# An antibody Fv against a DUF559 domain-containing protein: design review

## The starting design and how it sits

The target is a DUF559 domain-containing protein from Bacteria, and the binder is an antibody Fv, a VH paired with a VL. Every structure and every outcome described here is a computer prediction; none has been measured.

Target sequence: MIEGELAYPDLSWPELRVGLEYNGEIHLLDRRTYGTEMNRIRTFQDHGWDLNILVLDDLEDPALRWKWIQWLAEKLNRRSQRAG

Starting design, VH and VL: VH: EVQLVESGAEVKKPGASVKVSCKASGYTFTNSLIHWVRQAPGQRLEWMGWILGNTPLIKYSQKFQDRVTITRDTSASTAYMELSSLRSEDTAIYYCARDRGSDDDDDDTGTFGELYYWGQGTLVTVSS VL: QSALTQPASVSGSPGQSITISCTGTSSGGRRLASVSWFQQHPGKAPKLMLYDVSKRPSGVSSRFSGSKSGNTASLTISGLQAEDEADYYCSSFAGLFDIVFGGGTKLTVL

The predicted pose of the binder on its target:
């Protein structure tokens, strides 16, 4: 099971499988560590998550933060309706 | 003319709960955030959380997440903050503040973190 | 950013310019993000004076200006007036969507 082996995304609703992750330093990782992080993200996606990765620019621009809030709202709303 | 009008002052005993309302007018409630911020006497502002007006998207401060519940009634354009298990150190003025969102003056523009409009504040006093 | 540091107080005489600093703690290579500034007179709600570092809301005097360099943001008030005497708070983001406030700076106009 995914949650027993992997850390959840930085901001997540595991019951609804929606999340956002920040990795502004991913390009500084060595090749092996980078590969491990990409496999982790792919594993979440393969288990039906809506997951996106934010980079440094997303955190510095209030308009981009707002867009990601809207993305979360849309995904959570859709997932809640299917779960209910 | 955006207005945020909060409910009146409250006096509570330790262990009780308080629910503060924040009625919004002068804008479209549904696509904006309402933040809750408190300020104890002589202390800094403390962010408690926010709620999006048209969806059940809520973010709580880690400090308050175990005792605070933020809700809304979209048909009444009203947000609520309920703080439970009150202690004397919860004596503070509780403010609601509107984030700009995307339903401001420009449909193509939205932002986060711009606490432009504030309610008048609700004093909650917790004493024995 | 988990904390924002402001001086406890600053003072100035009418007509002078003053600057209030707001310094974030850099962790993990992140720098101070977008910063807002609030003015609070006694018994009143905070009023937004600047957002996104340097932008002024409608109705805020051009005497108020802002800047950011590295992990320090600054609010500058030029042409200091008696009514500028108030508490000033900076705010920024913690993590993705949390708001954090500085400890506040009491401005005294002498």
């Amino acid at each position: 099971m995914i949650e027993g082996e992997l850390a959840y995304p930085d901001l997540s609703w595991p019951e609804l499988r929606v999340g956002l992750e920040y990795n502004g330093e991913i390009h500084l990782l060595d090749r092996r560590t980078y590969g491990t992080e990409m496999n982790r993200i792919r594993t979440f996606q393969d288990h039906g998550w809506d997951l996106n990765i934010l980079v440094l620019d997303d955190l510095e621009d209030p308009a981009l933060r707002w867009k990601w809030i809207q993305w979360l709202a849309e995904k959570l709303n859709r997932r809640s309706q299917r779960a209910g | 003319e955006v207005q945020l009008v909060e409910s009146g002052a409250e006096v509570k005993k330790p262990g009780a709960s308080v629910k503060v309302s924040c009625k919004a007018s002068g804008y479209t409630f549904t696509n904006s955030l309402i933040h809750w911020v408190r300020q104890a006497p002589g202390q800094r502002l403390e962010w408690m959380g926010w709620i999006l007006g048209n969806t059940p998207l809520i973010k709580y401060s880690q400090k308050f997440q175990d005792r605070v519940t933020i809700t809304r009634d979209t048909s009444a354009s009203t947000a609520y903050m309920e703080l439970s298990s009150l202690r004397s150190e919860d004596t503070a003025i509780y403010y609601c503040a509107r984030d700009r969102g995307s339903d401001d003056d420009d449909d193509d523009t939205g932002t986060f973190g711009e606490l432009y409009y504030w309610g008048q504040g609700t004093l909650v006093t917790v004493s024995s | 950013q988990s904390a924002l540091t402001q001086p406890a107080s600053v003072s100035g005489s009418p007509g002078q310019s003053i600057t209030i600093s707001c310094t974030g703690t850099s962790s993990g290579g992140r720098r101070l993000a977008s910063v807002s500034w609030f003015q609070q007179h006694p018994g009143k709600a905070p009023k937004l004076m600047l957002y996104d570092v340097s932008k002024r809301p409608s109705g805020v005097s051009s005497r108020f200006s802002g800047s950011k360099s590295g992990n320090t943001a600054s609010l500058t008030i030029s042409g200091l007036q008696a009514e500028d005497e108030a508490d000033y708070y900076c705010s920024s983001f913690a993590g993705l969507f949390d708001i954090v406030f500085g400890g506040g700076t009491k401005l005294t106009v002498l």

Residues are numbered sequentially along each chain. Binder residues carry the prefix H: or L:, and residues without a prefix belong to the target.

The starting Fv is modelled across a largely hydrophobic face of the target, where helices lie beside strands. The heavy chain covers one side. H:Leu33 in CDR-H1 and H:Leu52 in CDR-H2 rest on Trp66, while H:Leu57 reaches Trp13, Ile69 and Ala73. In CDR-H3, H:Phe112 sits against Arg65, Trp66 and Ile69, and its backbone pairs with that of Pro62.

The light chain covers the other side. L:Phe97 in CDR-L3 lies among Leu11, Leu20, Arg65, Ile69 and Leu72, with L:Leu96 beside it on Leu54 and L:Phe93 on Arg65. Charge appears at the edge, where L:Arg31 in CDR-L1 forms a salt bridge with Glu60.

## CDR-L1 tip and CDR-H2 turn

The L:G28D mutant is predicted to leave the stability of the complex about where it was, so the starting design remains the parent. L:Gly28, in CDR-L1, only grazes the target's Glu25, and L:Asp28 makes no lasting contact at all. An acidic side chain has little reason to settle beside an acidic target residue, which may be why the added group finds no partner. Elsewhere, L:Leu96 picks up a contact with Leu59.

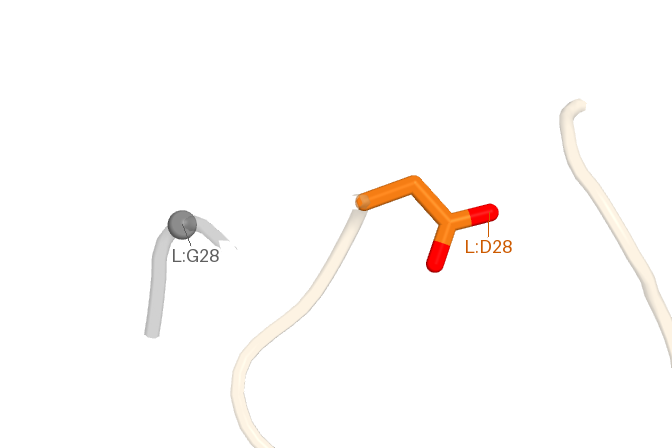
Close-up of L:G28D, with the old binder laid onto the new pose, the old side chain in gray and the new one in orange; no target residue is close enough to be drawn. The close-ups each come from a single predicted structure, whose polar contacts are dashed; the text goes by what most predictions agree on, which may be fewer bonds.

The next substitution, H:G53P in CDR-H2, is predicted to stabilize the complex, and this mutant becomes the parent. Neither H:Gly53 nor H:Pro53 holds a steady contact with the target, so any benefit must be indirect. Proline is more rigid than glycine and may steady the loop, though the contacts cannot prove it. Nearby, H:Pro56 gains Leu76, and on the light chain L:Leu96 gains Leu59, while H:Leu52 gives up Trp66.

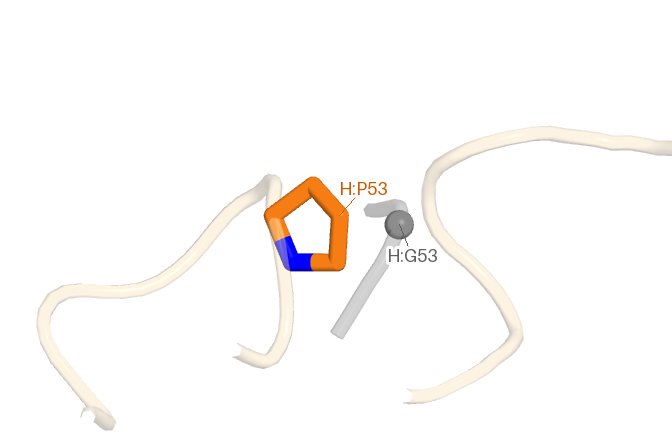
Close-up of H:G53P; no target residue is close enough to be drawn.

## CDR-L3 and CDR-L1 around Arg65

With L:F93L, in CDR-L3, the complex is again predicted to be stabilized, and the substitution is carried forward. In the parent, L:Phe93 lies against Pro62 and Arg65. L:Leu93 keeps Arg65 but exchanges Pro62 for Leu59. A smaller aliphatic side chain plausibly suits this mixed patch better than a bulky ring.

The surroundings shift too. L:Arg31 trades its salt bridge with Glu60 for a contact with Leu56, and L:Lys68, a framework residue, takes over the bridge to Glu60. L:Phe97 gains Leu59 and loses Leu11, and H:Thr55 loses Asn77.

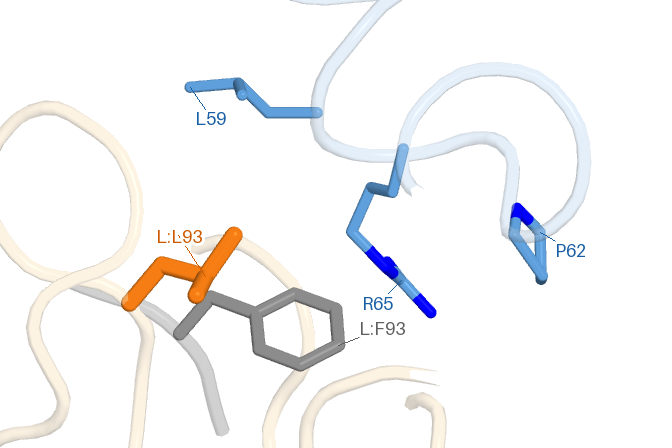
Close-up of L:F93L, with the target's Leu59, Pro62 and Arg65 drawn.

L:S34G, in CDR-L1, is predicted to make no real difference to stability, and the parent stays as it was. L:Ser34 has only a marginal contact with the target's Arg65, and L:Gly34 has the same. Since the serine side chain is doing little here, removing it presumably costs little.

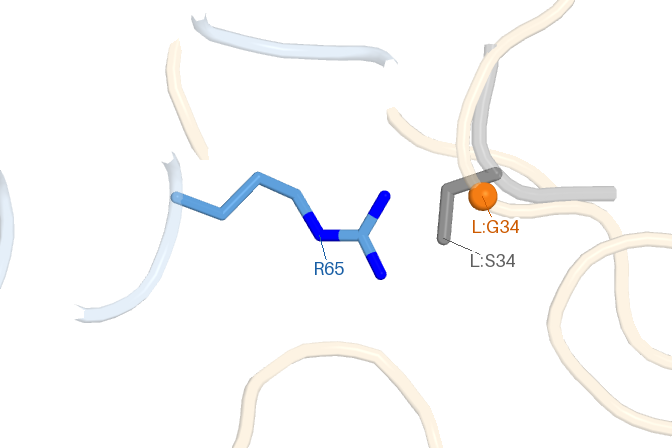
Close-up of L:S34G, with the target's Arg65 drawn.

## CDR-H2 at position 56

The H:P56N mutant is predicted to be about as stable as the parent, which is kept. H:Pro56 sits against Leu76 and Asn77 at the far end of the heavy-chain footprint; H:Asn56 holds neither. A polar side chain is a poor match for Leu76, which may explain the lost contact. That the loss goes unpunished suggests the proline's contacts add little.

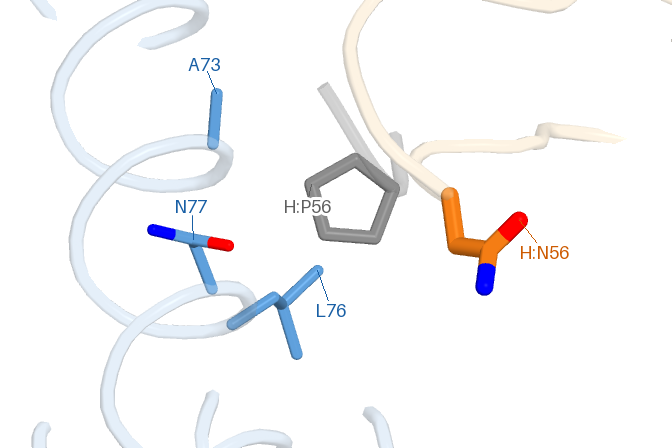
Close-up of H:P56N, with the target's Ala73, Leu76 and Asn77 drawn.

At the same position, H:P56Y is also predicted to leave stability essentially unchanged, and the parent stands. H:Tyr56 likewise loses Leu76 and Asn77 and finds no steady replacement, although L:Phe97 gains Trp68 across the interface. A large aromatic side chain evidently does not guarantee a foothold here, and the result again suggests that this position carries little of the predicted binding.

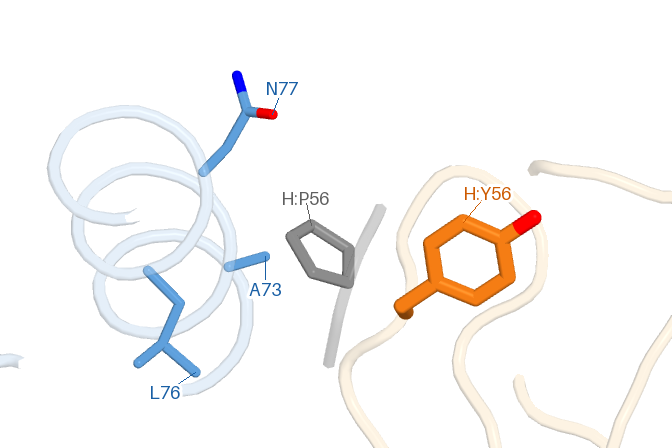
Close-up of H:P56Y, with the target's Ala73, Leu76 and Asn77 drawn.

## CDR-L3 at position 97 and CDR-H1 at position 33

L:F97A is predicted to destabilize the complex severely, and it is not carried forward. In the parent, L:Phe97 fills a space bounded by Leu54, Leu59, Arg65 and Ile69. L:Ala97 is left with marginal contacts to Leu11 and Trp68, and H:Leu33 loses Trp66 as well. The likely reason is size: alanine is too small to cover the hydrophobic surface that the ring covered.

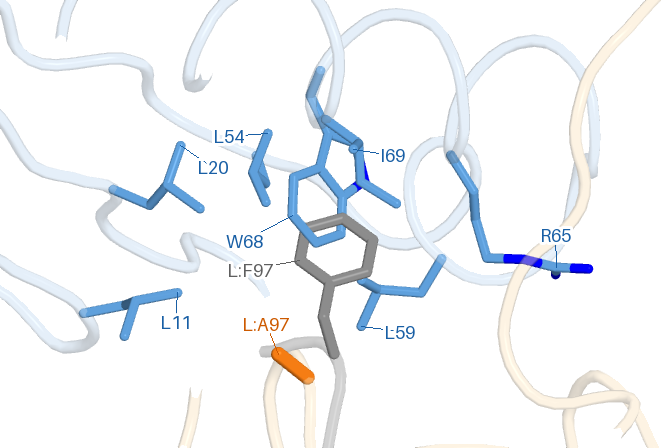
Close-up of L:F97A, with the target's Leu11, Leu20, Leu54, Leu59, Arg65, Trp68 and Ile69 drawn.

The L:F97D mutant is also predicted to be strongly destabilizing, so the parent is retained. The model no longer settles on a trustworthy arrangement, and the new contacts cannot be read. Aspartate is both smaller than phenylalanine and charged, and burying a charge among leucines and an isoleucine is expected to be unfavorable.

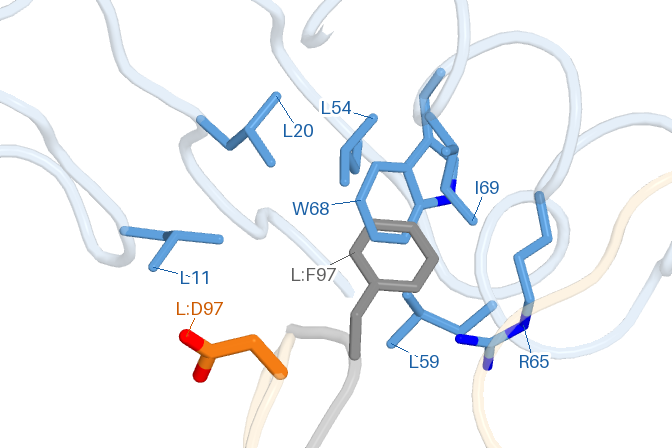
Close-up of L:F97D, with the target's Leu11, Leu20, Leu54, Leu59, Arg65, Trp68 and Ile69 drawn.

In CDR-H1, H:L33F is predicted to destabilize the complex by a large margin, and the parent remains in place. H:Leu33 rests on the target's Trp66. With H:Phe33 no reliable pose emerges, so the fate of that contact is unknown. One possible reading is that the ring is too bulky for the space leucine occupies.

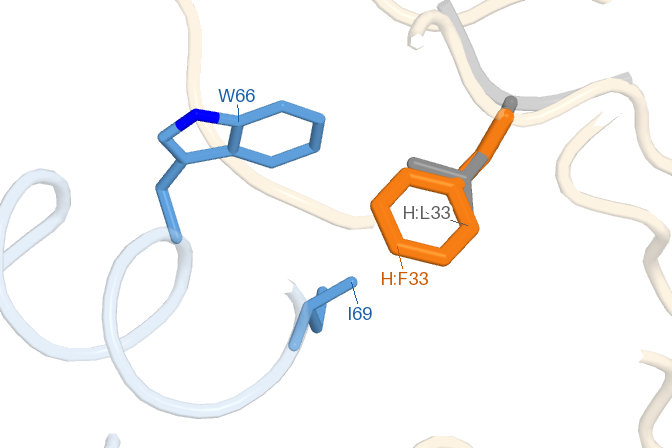
Close-up of H:L33F, with the variant laid onto the earlier design's pose and the target's Trp66 and Ile69 drawn.

## CDR-L1 at position 33 and CDR-H2 at position 57

L:A33I, in CDR-L1, is predicted to stabilize the complex, and the mutant becomes the parent. L:Ala33 touches only Glu60. L:Ile33 keeps that contact and extends to Leu56 and Leu59, which fits the simple idea that a larger hydrophobic side chain covers more of a leucine-rich patch. Next to it, L:Ser34 now forms a hydrogen bond with Arg65.

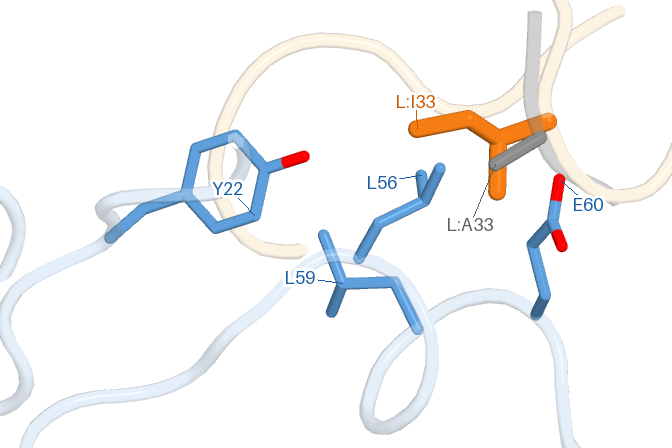
Close-up of L:A33I, with the target's Tyr22, Leu56, Leu59 and Glu60 drawn.

For H:L57I, in CDR-H2, predicted stability is about the same, and the parent is unchanged. H:Leu57 is in contact with Trp13, Ile69, Leu72, Ala73 and Leu76, and H:Ile57 keeps all of these except Ile69. The two side chains are alike in size and polarity, which probably accounts for the small effect. H:Thr55 also loses Ala73, and L:Leu96 loses Leu59.

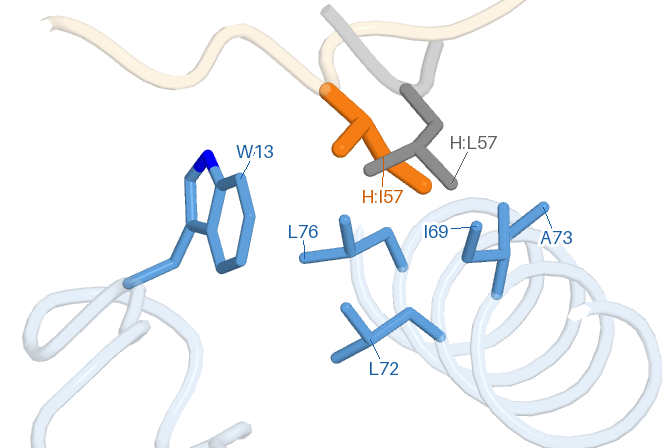
Close-up of H:L57I, with the target's Trp13, Ile69, Leu72, Ala73 and Leu76 drawn.

## CDR-H1 again, and the ring around Arg65 and Trp66

H:L33Y is predicted to destabilize the complex strongly, and the parent is kept. As with phenylalanine at this position, the model gives no dependable pose to replace leucine's contact with Trp66. Tyrosine is also a large aromatic residue, so excess bulk remains a reasonable inference, though not one the contacts can confirm.

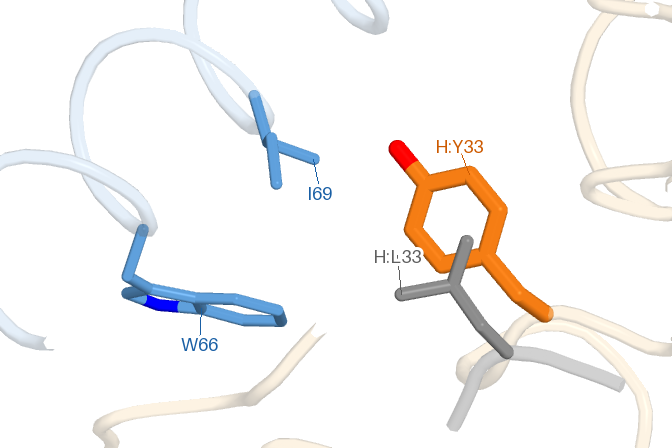
Close-up of H:L33Y, with the target's Trp66 and Ile69 drawn.

L:S34H, in CDR-L1, is predicted to have no appreciable effect on stability, and the parent stays. L:Ser34 has a hydrogen bond with Arg65; L:His34 keeps one and adds packing against the same residue. Meanwhile L:Asp52 loses its salt bridge with Arg65. The gain and the loss may offset each other.

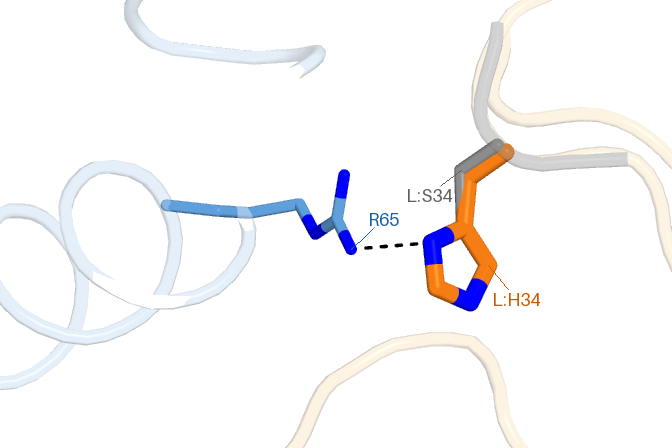
Close-up of L:S34H, with the target's Arg65 drawn.

In CDR-H3, the H:G110Q mutant is predicted to match the parent in stability, and it is not adopted. H:Gly110 brushes Trp66, whereas H:Gln110 lies firmly against it. H:Thr109 gains Pro62 and Ala63, and the side chain of H:Thr111 forms a hydrogen bond with the backbone of Pro62. The salt bridge between L:Asp52 and Arg65 disappears. On balance contacts are gained, and they do not explain why stability fails to follow.

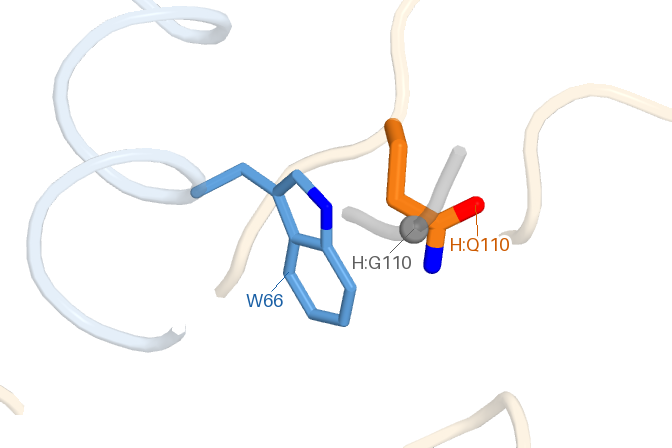
Close-up of H:G110Q, with the target's Trp66 drawn.

L:D52L, in CDR-L2, is predicted to hold stability roughly level, leaving the parent as it is. L:Asp52 forms a salt bridge with Arg65; L:Leu52 gives that up and leans on Pro62 instead. A hydrophobic contact seems to stand in for the charged one, which suggests that the salt bridge is not essential.

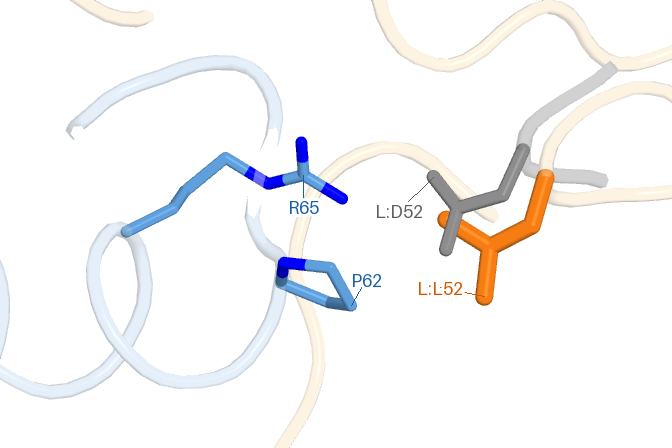
Close-up of L:D52L, with the target's Pro62 and Arg65 drawn.

Back in CDR-H1, H:L33T is predicted to be neutral for stability, and the parent is retained. H:Thr33 keeps only a slight touch on Trp66 where H:Leu33 rests squarely, while H:Phe112 gains Arg65. Threonine is smaller than leucine and far smaller than an aromatic residue, so its tolerance is consistent with a limit on bulk at this position.

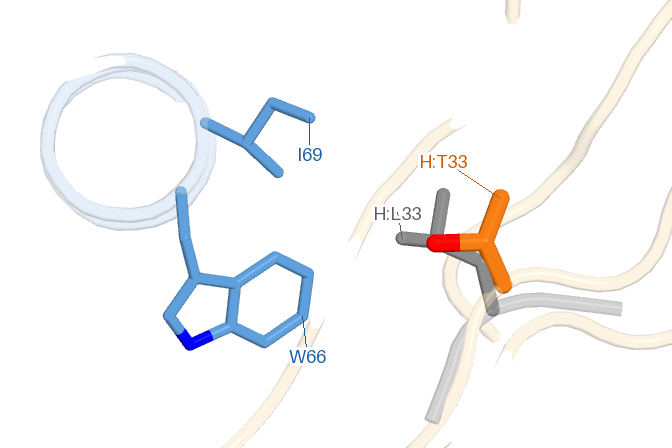
Close-up of H:L33T, with the target's Trp66 and Ile69 drawn.

## The final design

The best design overall is the parent carrying H:G53P/L:F93L/L:A33I. It is predicted to be far more stable in complex than the starting Fv, and its interface is modelled with moderate confidence.

Final design, VH and VL: VH: EVQLVESGAEVKKPGASVKVSCKASGYTFTNSLIHWVRQAPGQRLEWMGWILPNTPLIKYSQKFQDRVTITRDTSASTAYMELSSLRSEDTAIYYCARDRGSDDDDDDTGTFGELYYWGQGTLVTVSS VL: QSALTQPASVSGSPGQSITISCTGTSSGGRRLISVSWFQQHPGKAPKLMLYDVSKRPSGVSSRFSGSKSGNTASLTISGLQAEDEADYYCSSLAGLFDIVFGGGTKLTVL

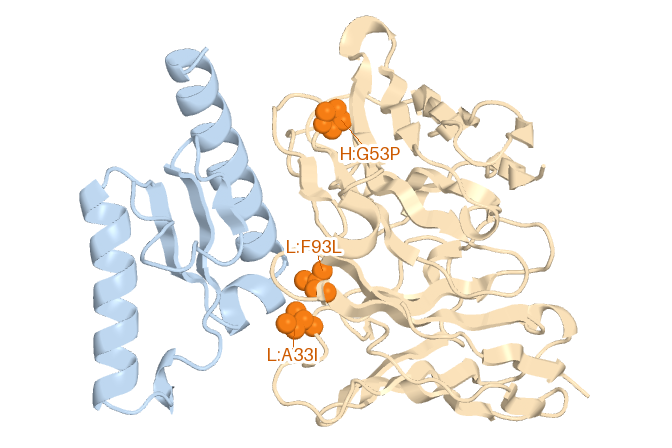
The whole final complex, with the target in pale blue, the binder in pale orange, and the side chains that differ from the starting design shown as orange spheres.

## What this target wants from a binder

The predictions favor a hydrophobic core with modest polar support at its edge. L:97 is the clearest anchor: phenylalanine covers Leu59, Arg65 and Ile69, and both alanine and aspartate are predicted to be very costly. Keep a large hydrophobic side chain there, and avoid small or charged ones.

H:33, against Trp66, favors restraint in size. Leucine and threonine are predicted to be about equal, while phenylalanine and tyrosine are strongly unfavorable. H:57 accepts leucine or isoleucine against Trp13, Leu72, Ala73 and Leu76; nothing polar has been tried there.

On the light chain, medium-sized aliphatic residues do well beside the helices: leucine over phenylalanine at L:93, and isoleucine over alanine at L:33, where Leu56 and Leu59 offer more surface to cover. Proline at H:53 is also favored over glycine, without touching the target, so loop shape may matter as much as contact.

Other positions look permissive. L:28, L:34, L:52, H:56 and H:110 tolerate the changes tried, even when contacts with Arg65, Leu76 or Trp66 come or go. Polar links to Arg65 therefore look helpful at most, and extra contacts alone are a poor guide to predicted stability. L:Leu96, H:Phe112, L:Arg31 and L:Lys68 all contact the target in the final model but have never been varied, so their importance remains open.